A glutamate flanked in sequence by a tryptophan and a histidine stands out in this site on the target, chloroplastic superoxide dismutase [Fe] 1 from green plants. The binder was a 75-residue minibinder that faced the site with two helices.

Target sequence: MAASSAVTANYVLKPPPFALDALEPHMSKQTLEFHWGKHHRAYVDNLKKQVLGTELEGKPLEHIIHSTYNNGDLLPAFNNAAQAWNHEFFWESMKPGGGGKPSGELLALLERDFTSYEKFYEEFNAAAATQFGAGWAWLAYSNEKLKVVKTPNAVNPLVLGSFPLLTIDVWEHAYYLDFQNRRPDYIKTFMTNLVSWEAVSARLEAAKAASA

Starting binder: MSLRARWRRARRIRIALVEREFHYARKGDGLTEEEARMYKLVEELYEIYSPILEELEAEAVASGDDSDDEDEEEQ

Co-folded model of the target and the binder:
């Protein structure tokens, strides 16, 4: 089941695939209540208001994102649509007891495209740490290759011609309660304890099928 | 004021607003009526500063004035 289809059907705030305290002690319950319960909710609710009575009403989030990106000259609904999509993708990138190294074909492709998992890890962490201001870092699939990208604010790889596989949110609201100005510690905690490599693997399979 | 300085000021303000949101979130249902009114004002100010900050960040990237090594010097 594609998460974007469920969100776009009525722009409903979908709960994370875990209880709000399930990522403790790595991501606090209070962070989840605030980040999902207020910030993600606001993007969904604001998008509903923006599209009501327009030709975008009822369109899937990915359709809205593509039609409002406007080659980087963003139209009004883009930010809320992309952020609604990004946050759902972010929650589904994590699980209780996650982290570590992937296995199987995903690991083989990471080793192929980055030389080693350790080099991928360094590149991903650097992208997340060096994203200027608020934004996101991503593992993405394009032209049969894996790559790391970082994007400002609401932008995501869908508008850059890539299939997103993993994301980390580096907006201050994602980490400031638990980590304050220590973004690198947040990133390390995410990679070692939270990433759902099974979700990333499933996304890789879908991306390969879609690009075949 | 330079682009970087304007960006840093706006970012400090948004971070302060996030910290204020956390202060109210930690109190949960225990907010006084005045605190609830202030919380709403904090949310409104966040909405004002977020587009300002997004614009400054985009300008910094476009001009090459986007080194993140300087982001923490004023925190």
């Amino acid at each position: 089941m594609a998460a974007s289809s469920a969100v776009t059907a009525n722009y409903v705030l979908k709960p994370p695939p875990f209880a709000l305290d399930a990522l403790e002690p790595h991501m606090s319950k209070q962070t989840l209540e605030f980040h999902w319960g207020k910030h993600h909710r606001a993007y969904v609710d604001n998008l509903k208001k923006q599209v009501l009575g327009t030709e975008l009403e009822g369109k899937p989030l990915e359709h809205i994102i593509h039609s409002t990106y406007n080659n980087g000259d963003l139209l009004p609904a883009f930010n809320n649509a992309a952020q609604a999509w990004n946050h759902e993708f972010f929650w589904e990138s994590m699980k209780p007891g996650g982290g570590g190294k992937p296995s199987g074909e995903l690991l083989a492709l990471l080793e192929r495209d980055f030389t080693s998992y350790e080099k991928f890890y360094e590149e991903f962490n650097a992208a997340a740490a060096t994203q200027f201001g608020a934004g996101w870092a991503w593992l993405a699939y394009s032209n049969e290759k894996l790559k790391v990208v970082k994007t400002p604010n609401a932008v995501n790889p869908l508008v850059l011609g890539s299939f997103p596989l993993l994301t980390i949110d580096v907006w201050e609201h994602a980490y400031y309660l638990d980590f304050q100005n220590r973004r690198p510690d947040y990133i390390k905690t995410f990679m070692t304890n939270l990433v759902s490599w099974e979700a990333v693997s499933a996304r890789l399979e879908a991306a390969k099928a879609a690009s075949a | 004021m330079s682009l970087r300085a304007r960006w840093r000021r706006a970012r400090r303000i948004r971070i302060a607003l996030v910290e204020r949101e956390f202060h109210y979130a930690r109190k949960g249902d225990g907010l006084t009526e005045e605190e609830a009114r202030m919380y709403k004002l904090v949310e409104e100010l966040y909405e004002i500063y977020s587009p300002i900050l997004e614009e400054l960040e985009a300008e910094a990237v476009a001009s090459g004035d986007d080194s993140d090594d300087e982001d923490e010097e004023e925190q």

All structures were modelled, and the effect of each change on binding was computed rather than measured. Every substitution was made in the binder, and each trial was compared with the reference, meaning the best design up to that point.

## Trial 1: R11F and D71P

Together, R11F and D71P were predicted to be deleterious. R11, on binder helix 1, had formed a salt bridge with target E172, while D71 lay in a loop without lasting target contact. The variant could not be placed reliably on the target. Losing the salt bridge seems the likelier cause, but the substitutions were not tested separately.

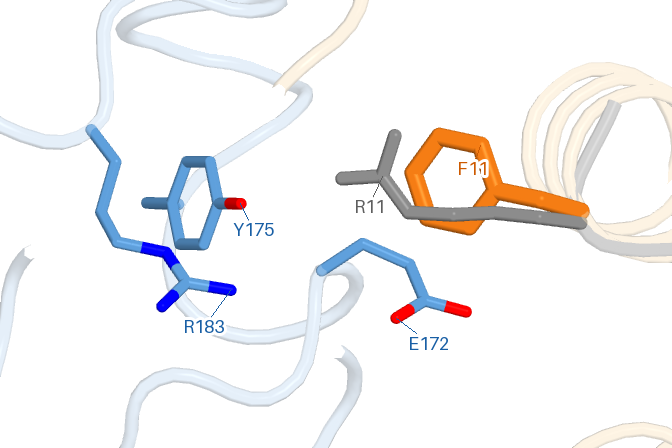
R11F beside target E172, Y175 and R183, with the old side chain in gray, the new one in orange and target residues in blue. In every panel, a dashed line is a polar contact in that particular model; the text follows the consensus of the predictions, so the two can differ.

## Trial 2: E54Y

The prediction for E54Y, on helix 2, was deleterious. The glutamate had rested against target N153, and with tyrosine the binding arrangement became uncertain. A bulky ring may fit poorly there, though no dependable contacts were available to confirm that.

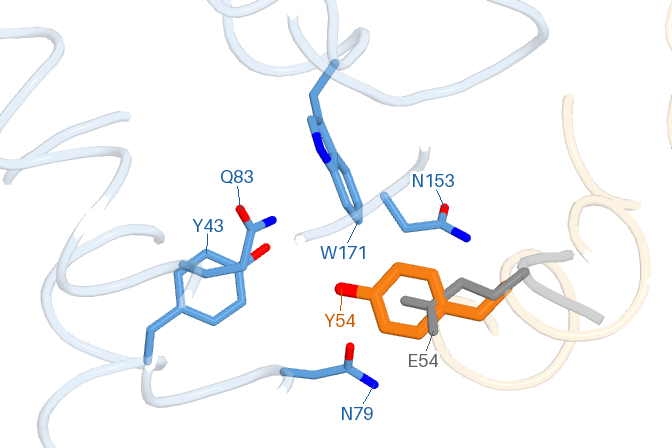
E54Y among target Y43, N79, Q83, N153 and W171.

## Trial 3: S50N

S50N, on helix 2, was predicted to be neutral, so the starting design remained the reference. Serine had made no consistent contact, whereas the longer asparagine reached target W171. That contact apparently added little by itself.

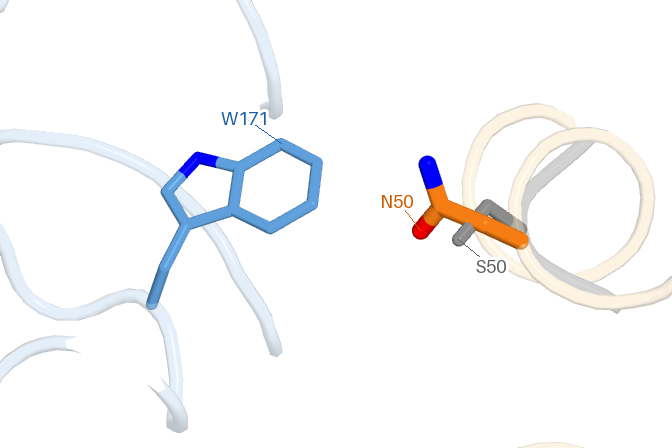
S50N next to target W171.

## Trial 4: A25F

A25F, on helix 1, was predicted to be strongly beneficial and became part of the reference. Alanine had only grazed target F34, but phenylalanine packed against target E33, F34 and K38. The ring probably filled vacant space, meeting another aromatic ring and the nonpolar stems of charged side chains.

Elsewhere, binder R11 gained packing with target E172 and a hydrogen bond to target Y175, and binder F22 reached target Q30. Binder E57 lost its hydrogen bond to the backbone of target A134.

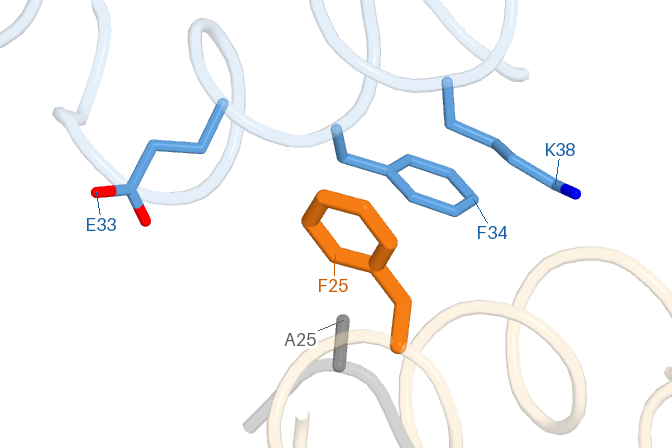
A25F with target E33, F34 and K38.

## Trial 5: E43P

A strongly deleterious effect was predicted for E43P, on helix 2. The glutamate had lain against target K38 and formed a salt bridge with it, and proline kept neither interaction. Proline also lacks the backbone hydrogen that a helix uses for bonding, so distortion may have compounded the loss. Binder Y46 picked up target W171, while binder R11 lost the contacts it had just gained.

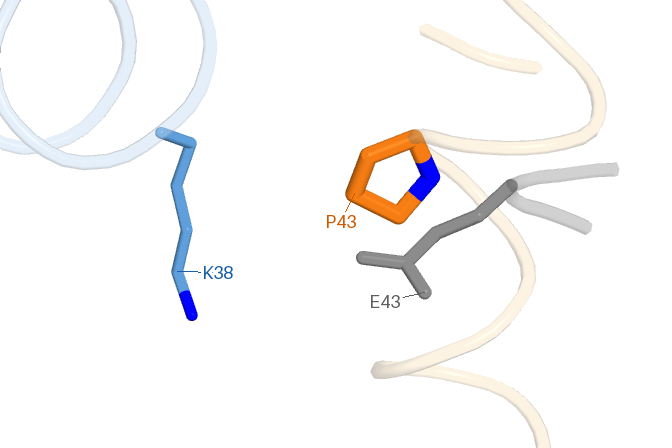
E43P beside target K38.

## Trial 6: R4P

R4P, near the start of helix 1, was predicted to be deleterious. Arginine had lain against target F132, and proline made no stable contact. Arginine's long chain and flat charged tip suit an aromatic surface, so uncovering that ring is a plausible cause, as is a disturbed helix.

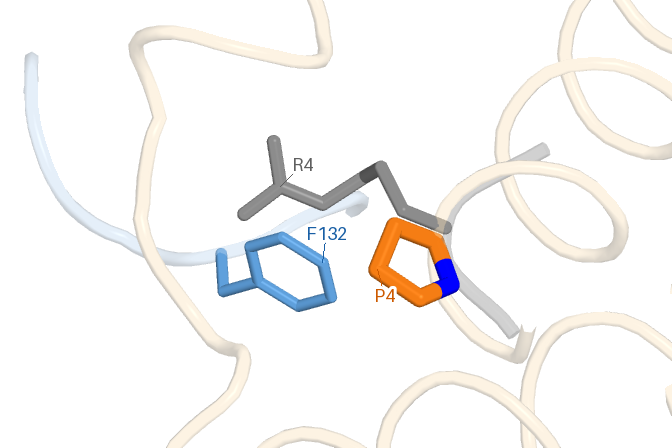
R4P near target F132.

## Trial 7: F22I

The helix 1 substitution F22I came out as deleterious in the prediction. Phenylalanine had touched target Q30, F34 and L177, and isoleucine exchanged Q30 for target Y176 as the binder shifted. Binder F25 and R26 found new contacts, but binder R14 stopped packing against target W171, and binder R11 lost its packing with target E172 and its bond to target Y175. A branched side chain seemingly seated the helix less well than a flat ring.

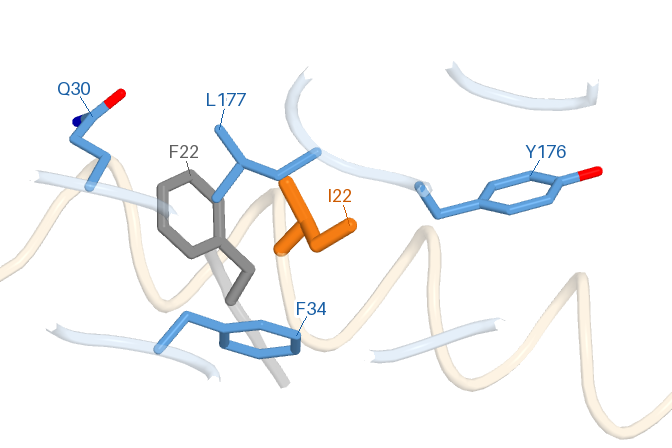
F22I with target Q30, F34, Y176 and L177.

## Trial 8: E57L

E57L, on helix 2, was predicted to be strongly deleterious. Glutamate had contacted target F132 and G133, while leucine kept only F132. The binder moved, and despite new helix 1 contacts with target E172 and Y176, binder R11 lost its hold on target E172 and Y175, salt bridge included. The cost may therefore have come from repositioning more than from the small local change.

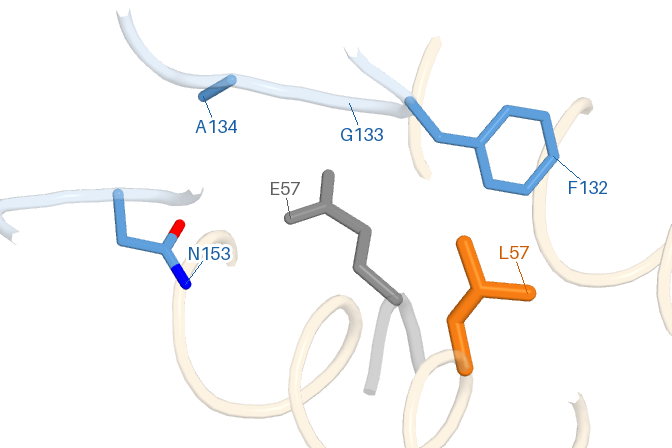
E57L beside target F132, G133, A134 and N153.

## Trial 9: S67D

Predicted to be neutral, S67D was not kept. This position in the binder's acidic tail went from no regular contact to brushing target F132. Binder R11 lost its hydrogen bond to target Y175, which suggests that this bond alone mattered little.

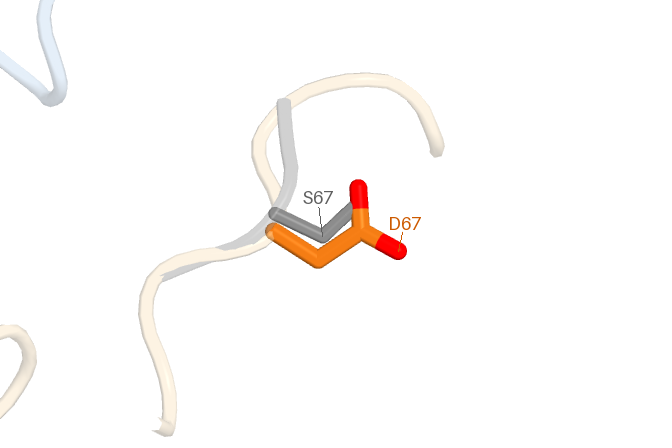
S67D, with no target residue near enough to be drawn.

## Trial 10: E54I

E54I was predicted to be deleterious. Isoleucine retained the contact with target N153 and added target W171, while hydrogen bonds appeared from binder Y39 to target K38 and from binder E57 to the backbone of target A134. These gains do not explain the result. Since tyrosine also fared worse, the position may prefer a polar or acidic side chain.

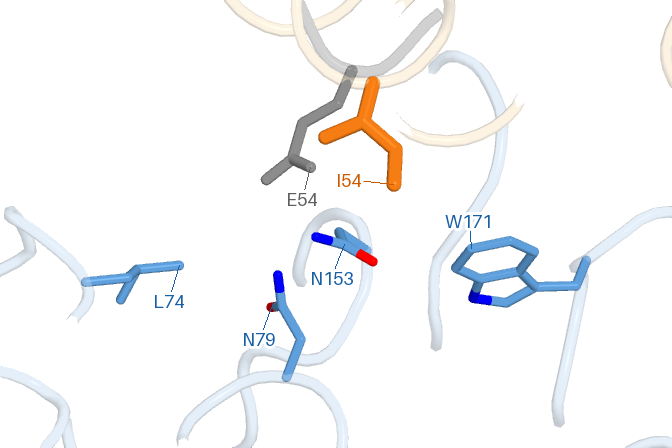
E54I among target L74, N79, N153 and W171.

## Trial 11: R11Q and R14F

Combining R11Q and R14F on helix 1 was predicted to be strongly deleterious. Both arginines had formed salt bridges with target E172. Glutamine offered it only a hydrogen bond and no longer bonded to target Y175, while phenylalanine preserved just the packing against target W171. Removing the positive charges around that glutamate probably did the damage, though each substitution's share is unknown.

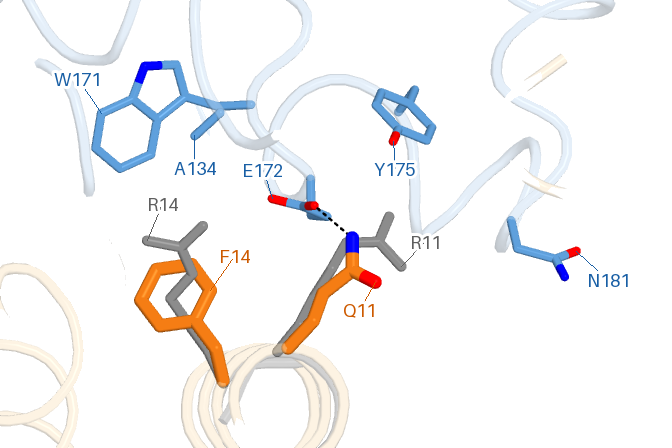
R11Q and R14F with target A134, W171, E172, Y175 and N181.

## Trial 12: E19L

E19L, on helix 1, was predicted to be beneficial and joined A25F in the reference. Glutamate had packed against target Y176, whereas leucine only skimmed target Y176 and L177, and binder E57 lost touch with target G133. The contacts offer no clear reason for the gain. One possibility is that an uncharged side chain was easier to accommodate beside this largely nonpolar patch.

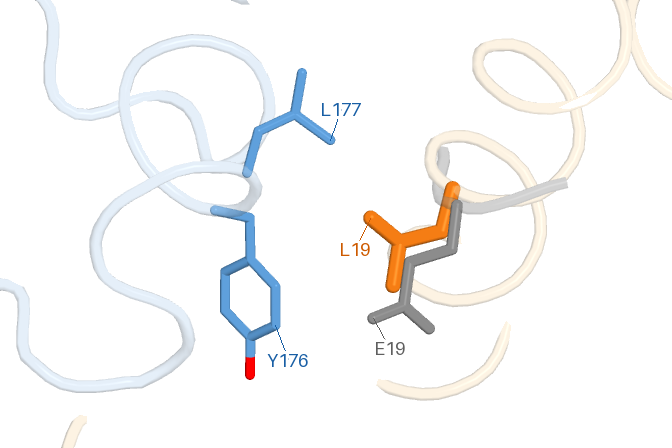
E19L next to target Y176 and L177.

## Trial 13: V18L

For V18L, on helix 1, the prediction was strongly deleterious. Valine had sat against target F34, and the leucine variant had no trustworthy placement on the target. That left no new contacts from which to explain the result.

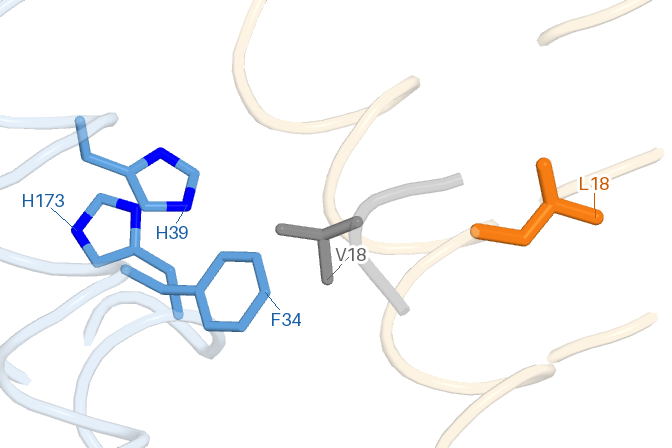
V18L with target F34, H39 and H173.

## Trial 14: F22H

F22H was predicted to be neutral, and the reference kept phenylalanine. Histidine held on to target F34 and L177 but not Q30, while binder F25 reached target G37 and binder E57 regained target G133. Set beside F22I, this suggests that a flat ring mattered more here than hydrophobicity alone.

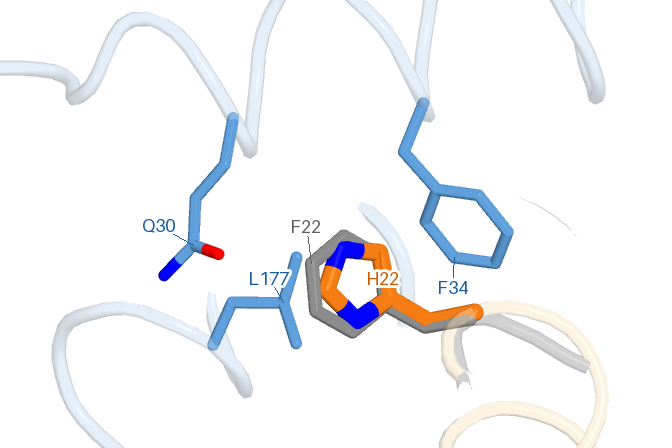
F22H beside target Q30, F34 and L177.

## Trial 15: V18L and S50N

Made together, V18L and S50N were predicted to be beneficial, and both entered the reference. Where valine had touched only target F34, leucine also reached target H39, E172 and H173. Asparagine again met target W171, which serine had not. Binder R11 gained a hydrogen bond to target N181 and no longer lay close to the like charge of target R183, and binder E57 regained target G133.

V18L alone had been predicted to be strongly deleterious on this same reference, and S50N neutral on the starting design. The benefit thus appears to belong to the combination. Perhaps asparagine steadied an arrangement in which the longer leucine could fit.

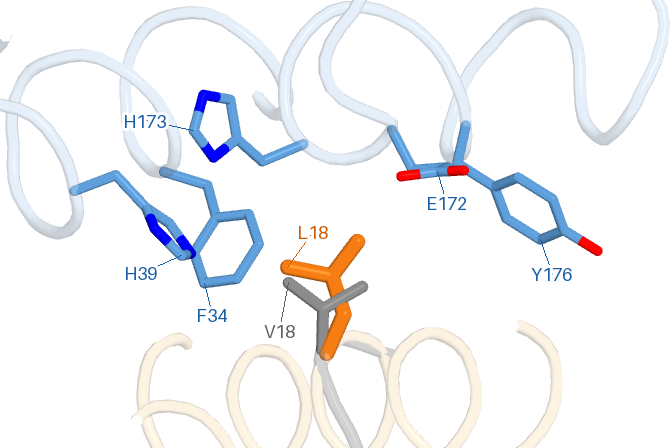
V18L among target F34, H39, E172, H173 and Y176.

## Trial 16: L19M and S67E

L19M with S67E was predicted to be neutral, leaving the reference unchanged. Binder L19 by now packed against target Y176, and methionine extended that contact to target L177. Position 67 made no persistent contact as either serine or glutamate. Position 19 seemed to accept either nonpolar side chain.

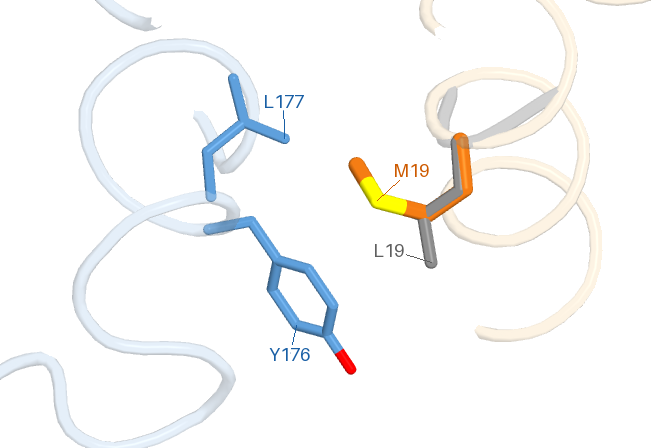
L19M beside target Y176 and L177.

## The resulting design

The best design came from trial 15 and carried V18L, E19L, A25F and S50N. It was predicted to bind far better than the starting design, and its interface was modelled with confidence.

Final binder: MSLRARWRRARRIRIALLLREFHYFRKGDGLTEEEARMYKLVEELYEIYNPILEELEAEAVASGDDSDDEDEEEQ

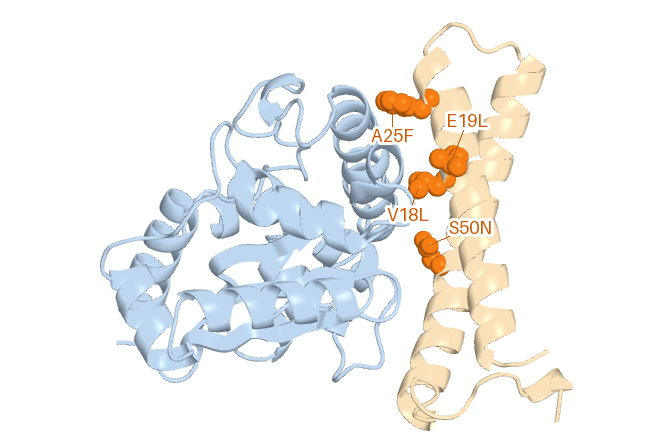
The whole final complex, with the target in pale blue, the binder in pale orange and side chains that differ from the start as orange spheres.

## What this target wants from a binder

On helix 1, the predictions favored arginines at binder positions 11 and 14, paired with target E172, followed by a nonpolar face. That face included a large aromatic at 25 against target E33, F34 and K38, a flat ring at 22 against target F34 and L177, and leucine or perhaps methionine at 19 beside target Y176. Leucine at 18 was favored only alongside asparagine at 50.

On helix 2, they favored keeping glutamates at 43, facing target K38, at 54, by target N153, and at 57, by target F132 and G133. Binder W7, I15, E21, Y39, Y46 and A60 also lined the interface but were never varied, and tail position 67 appeared tolerant.

The predictions argued against prolines at helical positions 4 and 43, removing the arginines facing target E172, isoleucine at 22, and bulky hydrophobic replacements at 54 or 57, even when these added contacts.